Target, the HTH gntR-type domain-containing protein from Eubacteriales: MKADQGNNLSEMVYHYLLDMILSMKIKPGDRIPEARIATQFGISRTPIRDAMKQLANDGILNIYPNRFAEVKM

Starting nanobody (both chains numbered sequentially): QVQLQQSGGGLVQAGGSLRLSCAASGRTGGIVNLGWFRQAPGKEREFVGGISWIGSRTTYADSVRGRFTISRDDAKATVYLQMNSLKPEDTAVYYCATLTYLGDPTREEDYSIWGQGTQVTVSS

Co-folded model of the target and the binder:
Amino acid sequence: MKADQGNNLSEMVYHYLLDMILSMKIKPGDRIPEARIATQFGISRTPIRDAMKQLANDGILNIYPNRFAEVKM
Amino acid sequence: QVQLQQSGGGLVQAGGSLRLSCAASGRTGGIVNLGWFRQAPGKEREFVGGISWIGSRTTYADSVRGRFTISRDDAKATVYLQMNSLKPEDTAVYYCATLTYLGDPTREEDYSIWGQGTQVTVSS
Repeated sequence: MKADQGNNLSEMVYHYLLDMILSMKIKPGDRIPEARIATQFGISRTPIRDAMKQLANDGILNIYPNRFAEVKM
Repeated sequence: QVQLQQSGGGLVQAGGSLRLSCAASGRTGGIVNLGWFRQAPGKEREFVGGISWIGSRTTYADSVRGRFTISRDDAKATVYLQMNSLKPEDTAVYYCATLTYLGDPTREEDYSIWGQGTQVTVSS
């Protein structure tokens, strides 16, 4: 686990979301519960949104105009 | 799966200090919070404190606030419970536990993986 707060937060959230997806805690078609994640870690939504964008770039999420993302596959 | 290995504990005089450790291994990517709980003889298990796995939020039960401190060594994936100014009433088996994915960090039932427990005994 890394201690660098800036880039580290987005990277940590990326791996957290990936683990949820790979373990089927978030299933294909499910929405990412962005606000709930922000609350449970006590962090802003920015690193969460950055991680979601990275996951979308990697082909793991779809991001839709309604301000939500869902698991592909 | 997450595996938790506890260490530390033992016998100490009132007013003394102990540090407990909880090392996480395995699939740690889904951890939300590492919490410490304790169970005194004849009592229900109670929340002592916890630390978020991402970010730096710590939380403490009122009975230990100001005396106990939780910290994390990210390189070792280890969380410490520093217990100062110990009292006989702190005598208990202490457990570390992890909450994964989604949940309330202060609710015992939301924690899924538990350490083996370590005895702390505070003599007067």

All structures and binding effects are predictions from computer-generated interfaces, not measurements.

## Mutant 1

S56G+G103S alters a CDR2 serine with no stable target contact and a CDR3 glycine whose backbone hydrogen-bonds to target Q40. Predicted affinity increases, and this mutant becomes the running best.

S103 keeps that bond, and G56 remains unengaged. Hydrogen bonds form from binder S52, T100 and L102 to target F41, K25 and R36, respectively, while binder Y101 loses its bonds to target Y16 and D19 and its contact with M20. The gain may come from the loops settling differently.

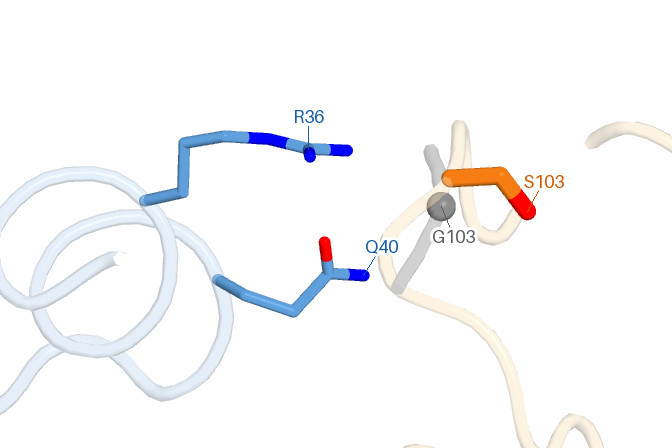
G103S near target R36 and Q40, with the old side chain gray, the new one orange and target residues blue. In every panel, a dashed line is a polar contact in that particular model; the description keeps to bonds found in a majority of the models.

## Mutant 2

G30A+Y101F changes a CDR1 glycine that grazes target Y16 and D19 and a CDR3 tyrosine resting against target K25. The modelled interface deteriorates relative to mutant 1.

A30 adds only a faint contact with target M20, and F101 has no steady partner. Removing the hydroxyl may leave position 101 less suited to a charged neighbor.

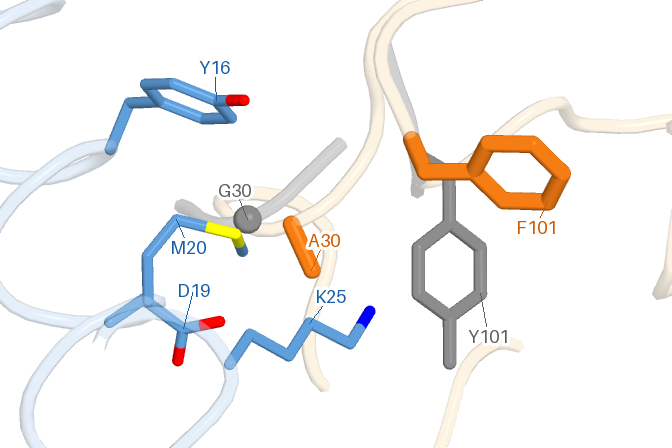
G30A+Y101F with target Y16, D19, M20 and K25.

## Mutant 3

S52I+W53I+S103L spans CDR2 and CDR3. Binder S52 lies against target F41 and hydrogen-bonds to its backbone, W53 brushes target M12 and F41, and S103 makes a backbone bond to target Q40. Predicted affinity falls sharply.

The complex cannot be modelled reliably. Crowding by the larger side chains at 52 and 103 is one possible cause.

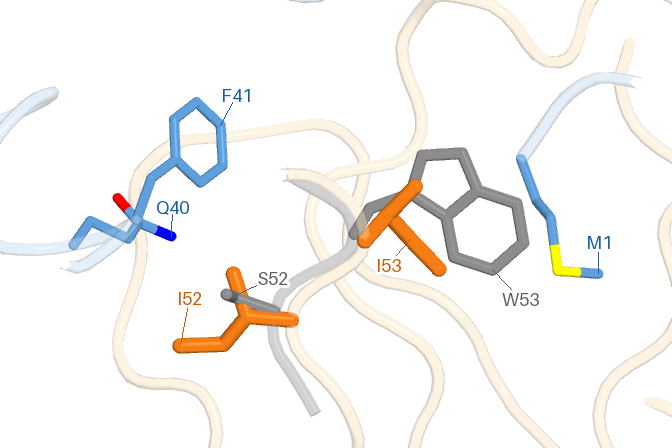
S52I+W53I near target Q40 and F41.

## Mutant 4

G55A+R57P+Y101F replaces a CDR2 glycine skirting target L9, F41 and I43, a CDR2 arginine that bonds to the target T39 backbone and contacts F41 and G42, and the tyrosine beside target K25. The mutant greatly underperforms in silico.

No dependable binding mode emerges. Proline cannot donate arginine's hydrogen bonds and restricts the backbone, which may add to any cost of Y101F.

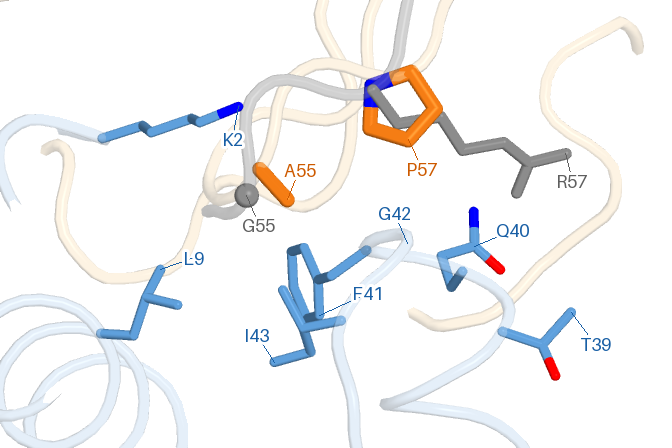
G55A+R57P with target L9, T39, F41 and G42.

## Mutant 5

G30A+L102H pairs the glycine near target Y16 and D19 with a CDR3 leucine that nestles against target R36 and Q40 and bonds to R36 through its backbone. The pair is predicted to weaken binding severely.

The nanobody's placement becomes uncertain. A polar imidazole may substitute poorly for leucine along the aliphatic parts of those target side chains.

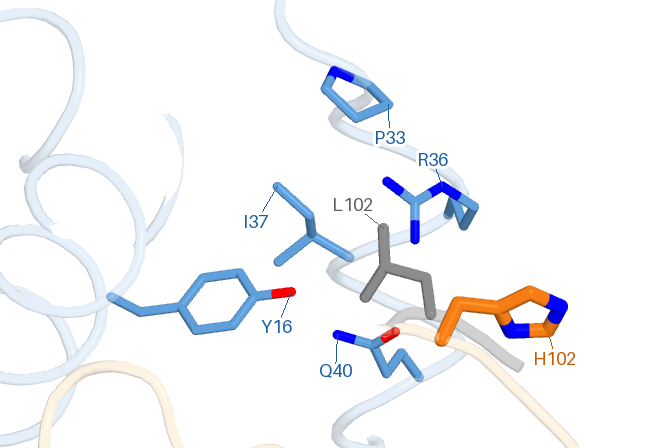
L102H among target Y16, R36, I37 and Q40.

## Mutant 6

R27F+W53L exchanges the CDR1 arginine that forms a salt bridge with target D19 and the tryptophan loosely touching target M12 and F41. Predicted affinity decreases steeply, so mutant 1 remains the running best.

The model finds no convincing arrangement. Phenylalanine cannot pair with a carboxylate, making the missing salt bridge a plausible contributor.

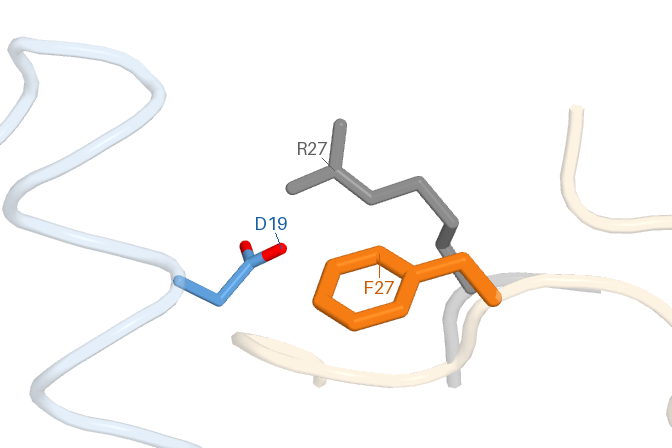
R27F beside target D19, overlaid on the earlier design's pose.

## Mutant 7

G29S+Y101E modifies a CDR1 glycine in light contact with target H15, Y16 and D19, along with the tyrosine against target K25. The modelled interface improves, and both substitutions are carried forward.

S29 now rests against target H15, and E101 forms a salt bridge with target K25. Closer packing and complementary charge could each help, though their effects are not separated.

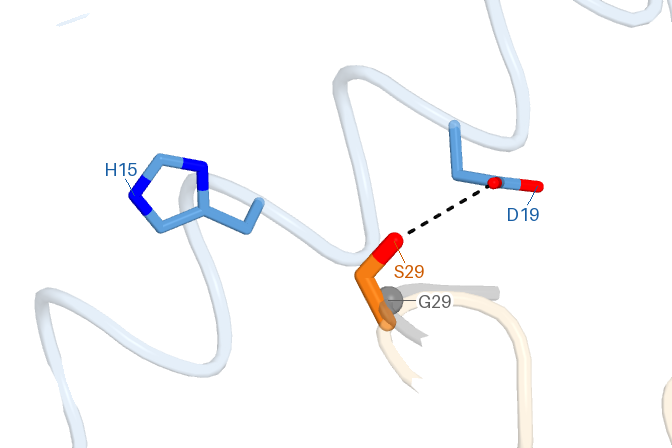
G29S with target H15 and D19.

## Mutant 8

In S52A+T100W+P105T, the serine contacts target F41 and bonds to its backbone, the CDR3 threonine bonds to target K25 through both backbone and side chain, and the CDR3 proline grazes target Q40. The mutant outperforms mutant 7 in silico and becomes the running best.

A52 retains the packing without the hydrogen bond, W100 keeps only the backbone bond, and T105 stays peripheral. Binder R57 gains a bond to the target Q40 backbone. With two bonds lost and one formed, the contacts do not readily explain the gain.

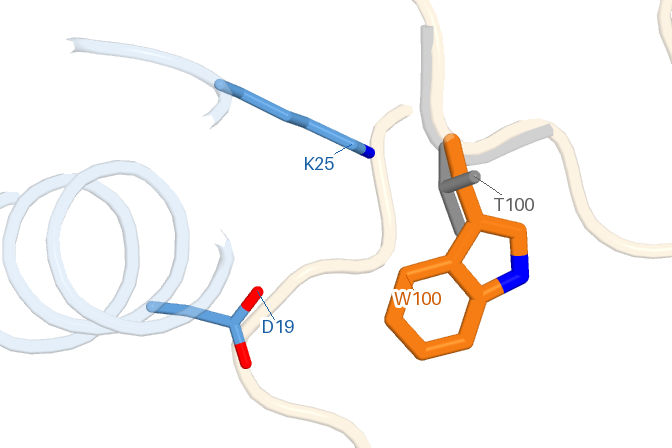
T100W near target D19 and K25.

## Mutant 9

R27I+L102Y replaces the arginine paired with target D19 and the leucine lying against target R36 and Q40. Against mutant 8, the modelled interface deteriorates drastically.

No trustworthy complex is obtained. Isoleucine cannot form the salt bridge, and tyrosine may be too long or polar for the leucine site.

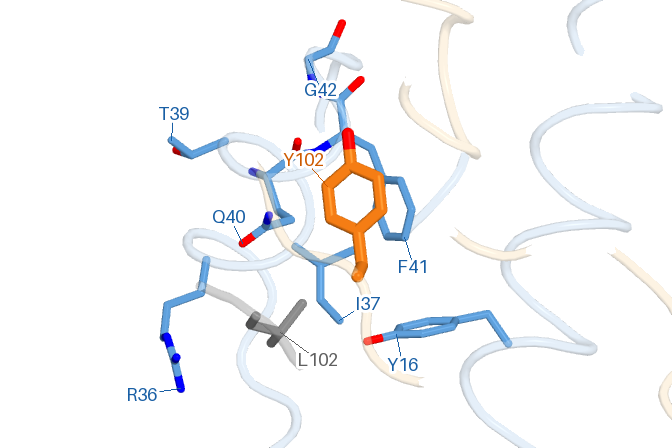
L102Y near target Y16, R36 and Q40, superimposed on the earlier design's pose.

## Mutant 10

G30W+I54L+L102V involves all three loops. Binder G30 skims target Y16 and D19, I54 sits among target M12, V13, Y16 and F41, and L102 contacts target R36 and Q40. A large fall in predicted affinity follows.

The binding geometry is unresolved. Tryptophan adds considerable bulk, while the other substitutions shift the branching of two well-packed side chains; any could disturb the fit.

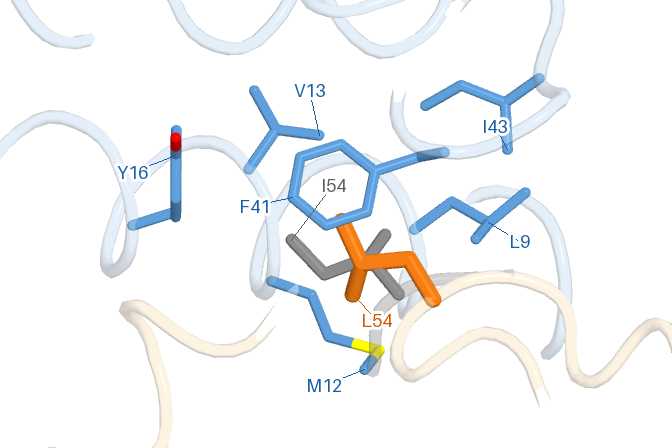
I54L surrounded by target M12, V13, Y16 and F41.

## Mutant 11

G30D+R57M+E101T alters the glycine near target Y16 and D19, the arginine bonded to the target T39 and Q40 backbone, and the glutamate, which now only brushes target K25 and Q40. Predicted affinity decreases.

D30 contacts target Y16 and forms a salt bridge with K25, but lies close to the like-charged D19. M57 still touches target G42 but makes no hydrogen bonds, and T101 merely grazes target Q40. The bonds from binder R27 to target D19 and from binder W100 to target K25 also vanish. Repulsion and lost bonds probably outweigh the new ion pair.

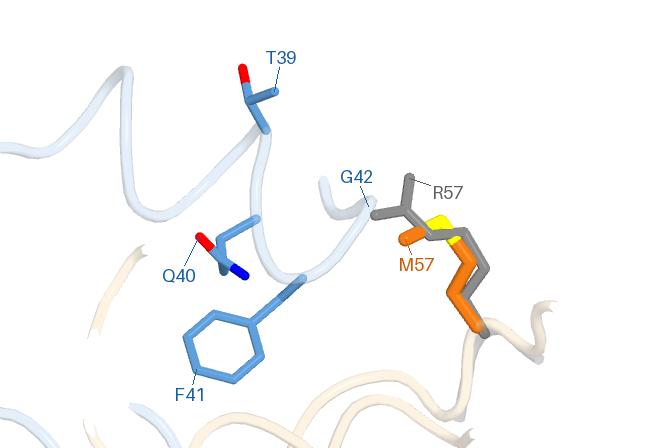
R57M alongside target T39, Q40, F41 and G42.

## Mutant 12

R27Y+G30H changes two CDR1 residues, the salt-bridge partner of target D19 and the glycine just reaching target Y16 and D19. The combination is predicted to weaken binding.

Y27 contacts and hydrogen-bonds to target D19, and H30 lies against target D19 and M20, but binder W100 loses its backbone bond to target K25. A neutral hydrogen bond may only partly replace the salt bridge.

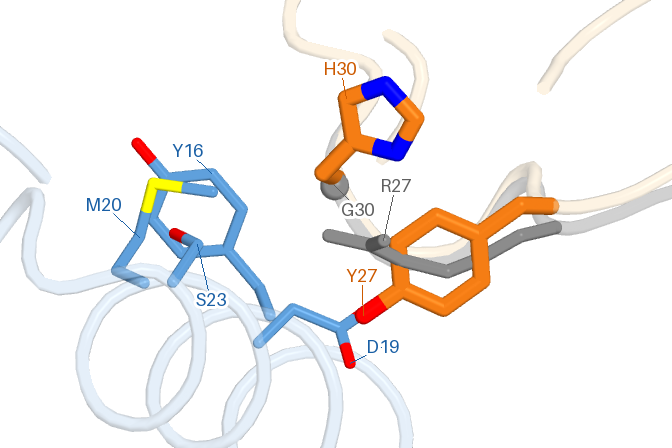
R27Y+G30H with target Y16, D19, M20 and S23.

## Mutant 13

G30E+I54L+L99A replaces the glycine bordering target D19, the isoleucine in the target's M12, V13, Y16 and F41 patch, and a CDR3 leucine marginally touching target Q40. It underperforms in silico by a wide margin.

The model cannot place the nanobody with confidence. Glutamate could repel target D19, and leucine may fit the patch poorly despite matching isoleucine in size.

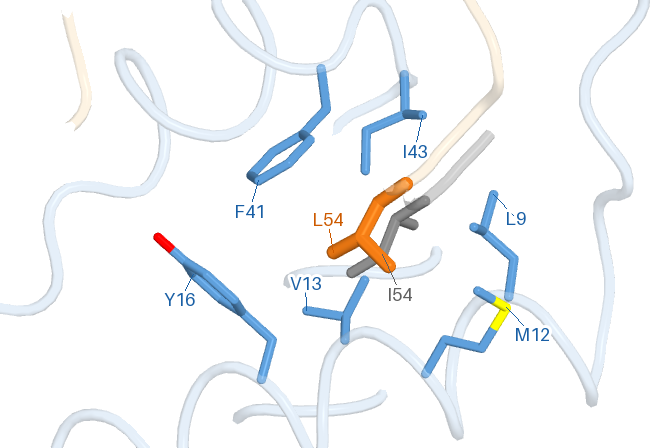
I54L with target L9, M12, V13, Y16 and F41.

## Mutant 14

S29Q+I31T acts on CDR1, where the serine contacts target H15 and now also hydrogen-bonds to D19, and the isoleucine lightly touches target Y16 and F41. Predicted affinity falls markedly.

No reliable structure results. Glutamine may be too long to reproduce serine's bond, and threonine may weaken packing that shapes the loop.

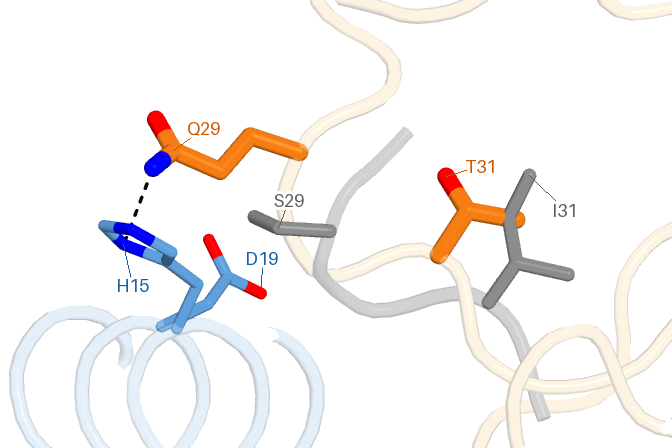
S29Q+I31T near target H15 and D19.

## Mutant 15

E101Q+S103I changes the CDR3 glutamate loosely touching target K25 and Q40 and the serine whose backbone bonds to Q40. The modelled interface deteriorates.

I103 preserves that bond, while Q101 no longer reaches target K25. Binder L102 shifts its packing from target R36 to I37. Weaker attraction to the lysine or a displaced loop could account for the decline.

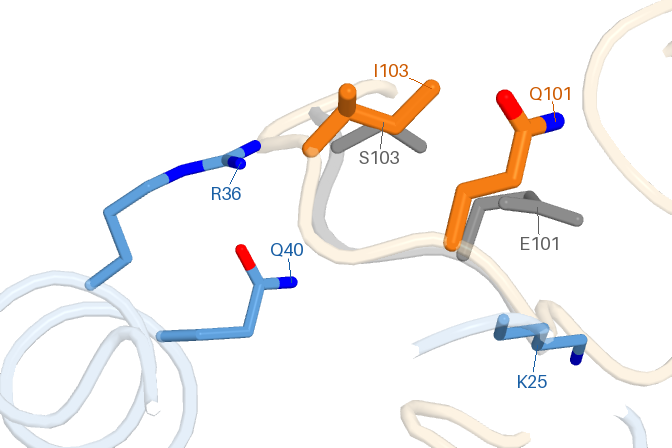
E101Q+S103I with target K25, R36 and Q40.

## Mutant 16

R27N+I54T substitutes the arginine bridging to target D19 and the isoleucine against target M12, V13, Y16 and F41. It is predicted to weaken binding greatly.

The docking arrangement is ill-defined. Asparagine is short and uncharged, and threonine brings a hydroxyl to a nonpolar patch, so two anchors are probably compromised together.

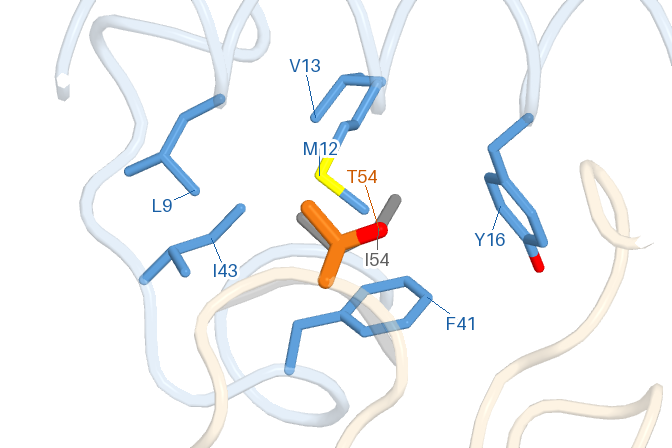
I54T laid onto the earlier design's pose, with target M12, V13, Y16 and F41.

## Mutant 17

G30Y+S103P replaces the glycine at the edge of target Y16 and D19 and the serine with a backbone bond to target Q40. Predicted affinity decreases sharply.

No well-supported complex is found. Proline lacks the amide hydrogen that this bond may require, and tyrosine may impose a different CDR1 conformation.

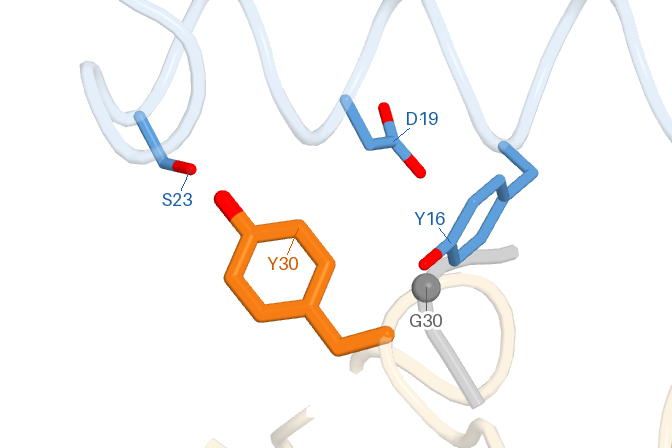
G30Y near target Y16, D19 and S23.

## Mutant 18

W100T+L102F restores threonine at the position whose backbone bonds to target K25 and replaces the leucine against target R36 and Q40. The mutant underperforms the running best in silico.

F102 spreads across target Y16, R36, I37, Q40 and F41, but its backbone bond to R36 is absent, and T100 only brushes target K25. Broader packing apparently fails to offset the two lost bonds.

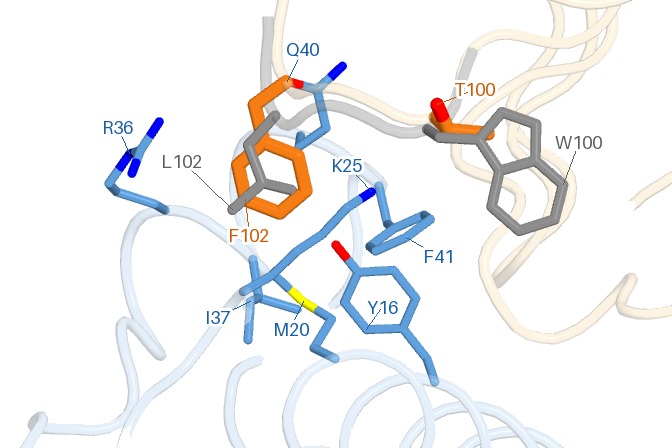
W100T+L102F with target Y16, K25, R36, I37, Q40 and F41.

## Overall best design

Mutant 8 is the overall best, with a confidently modelled interface and much higher predicted affinity than the starting nanobody. It carries G29S+S52A+S56G+T100W+Y101E+G103S+P105T.

Final sequence: QVQLQQSGGGLVQAGGSLRLSCAASGRTSGIVNLGWFRQAPGKEREFVGGIAWIGGRTTYADSVRGRFTISRDDAKATVYLQMNSLKPEDTAVYYCATLWELSDTTREEDYSIWGQGTQVTVSS

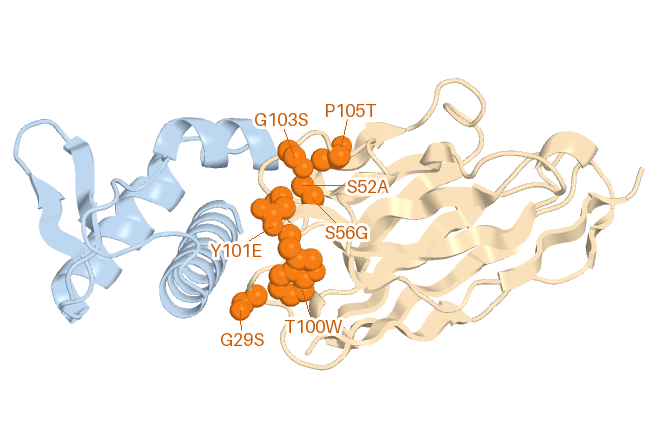
The final complex, with the target pale blue, the binder pale orange and side chains that differ from the start as orange spheres.

## What the predictions favor

Every mutant combines substitutions, so preferences at single positions are inferences. The target's helical patch of M12, V13, Y16 and F41 favors compact hydrophobic partners: binder I54 reaches all four, supported by V32 and a small A52.

Around this patch, the predictions favor binder R27 pairing with target D19, a short polar S29 against target H15 and D19, and R57 bonding to the target T39 and Q40 backbone. In CDR3, the backbones of W100, L102 and S103 bond to target K25, R36 and Q40, respectively. Leucine is the preferred side chain at binder position 102, and glutamate at 101 suits the nearby target lysine, although its salt bridge does not persist.

The predictions argue against replacing binder R27, I54, R57 or L102, adding any of the tested side chains at G30, placing acidic groups beside target D19, and introducing bulky residues or proline at binder position 103. Extra packing does not appear to repay the loss of established salt bridges and backbone hydrogen bonds.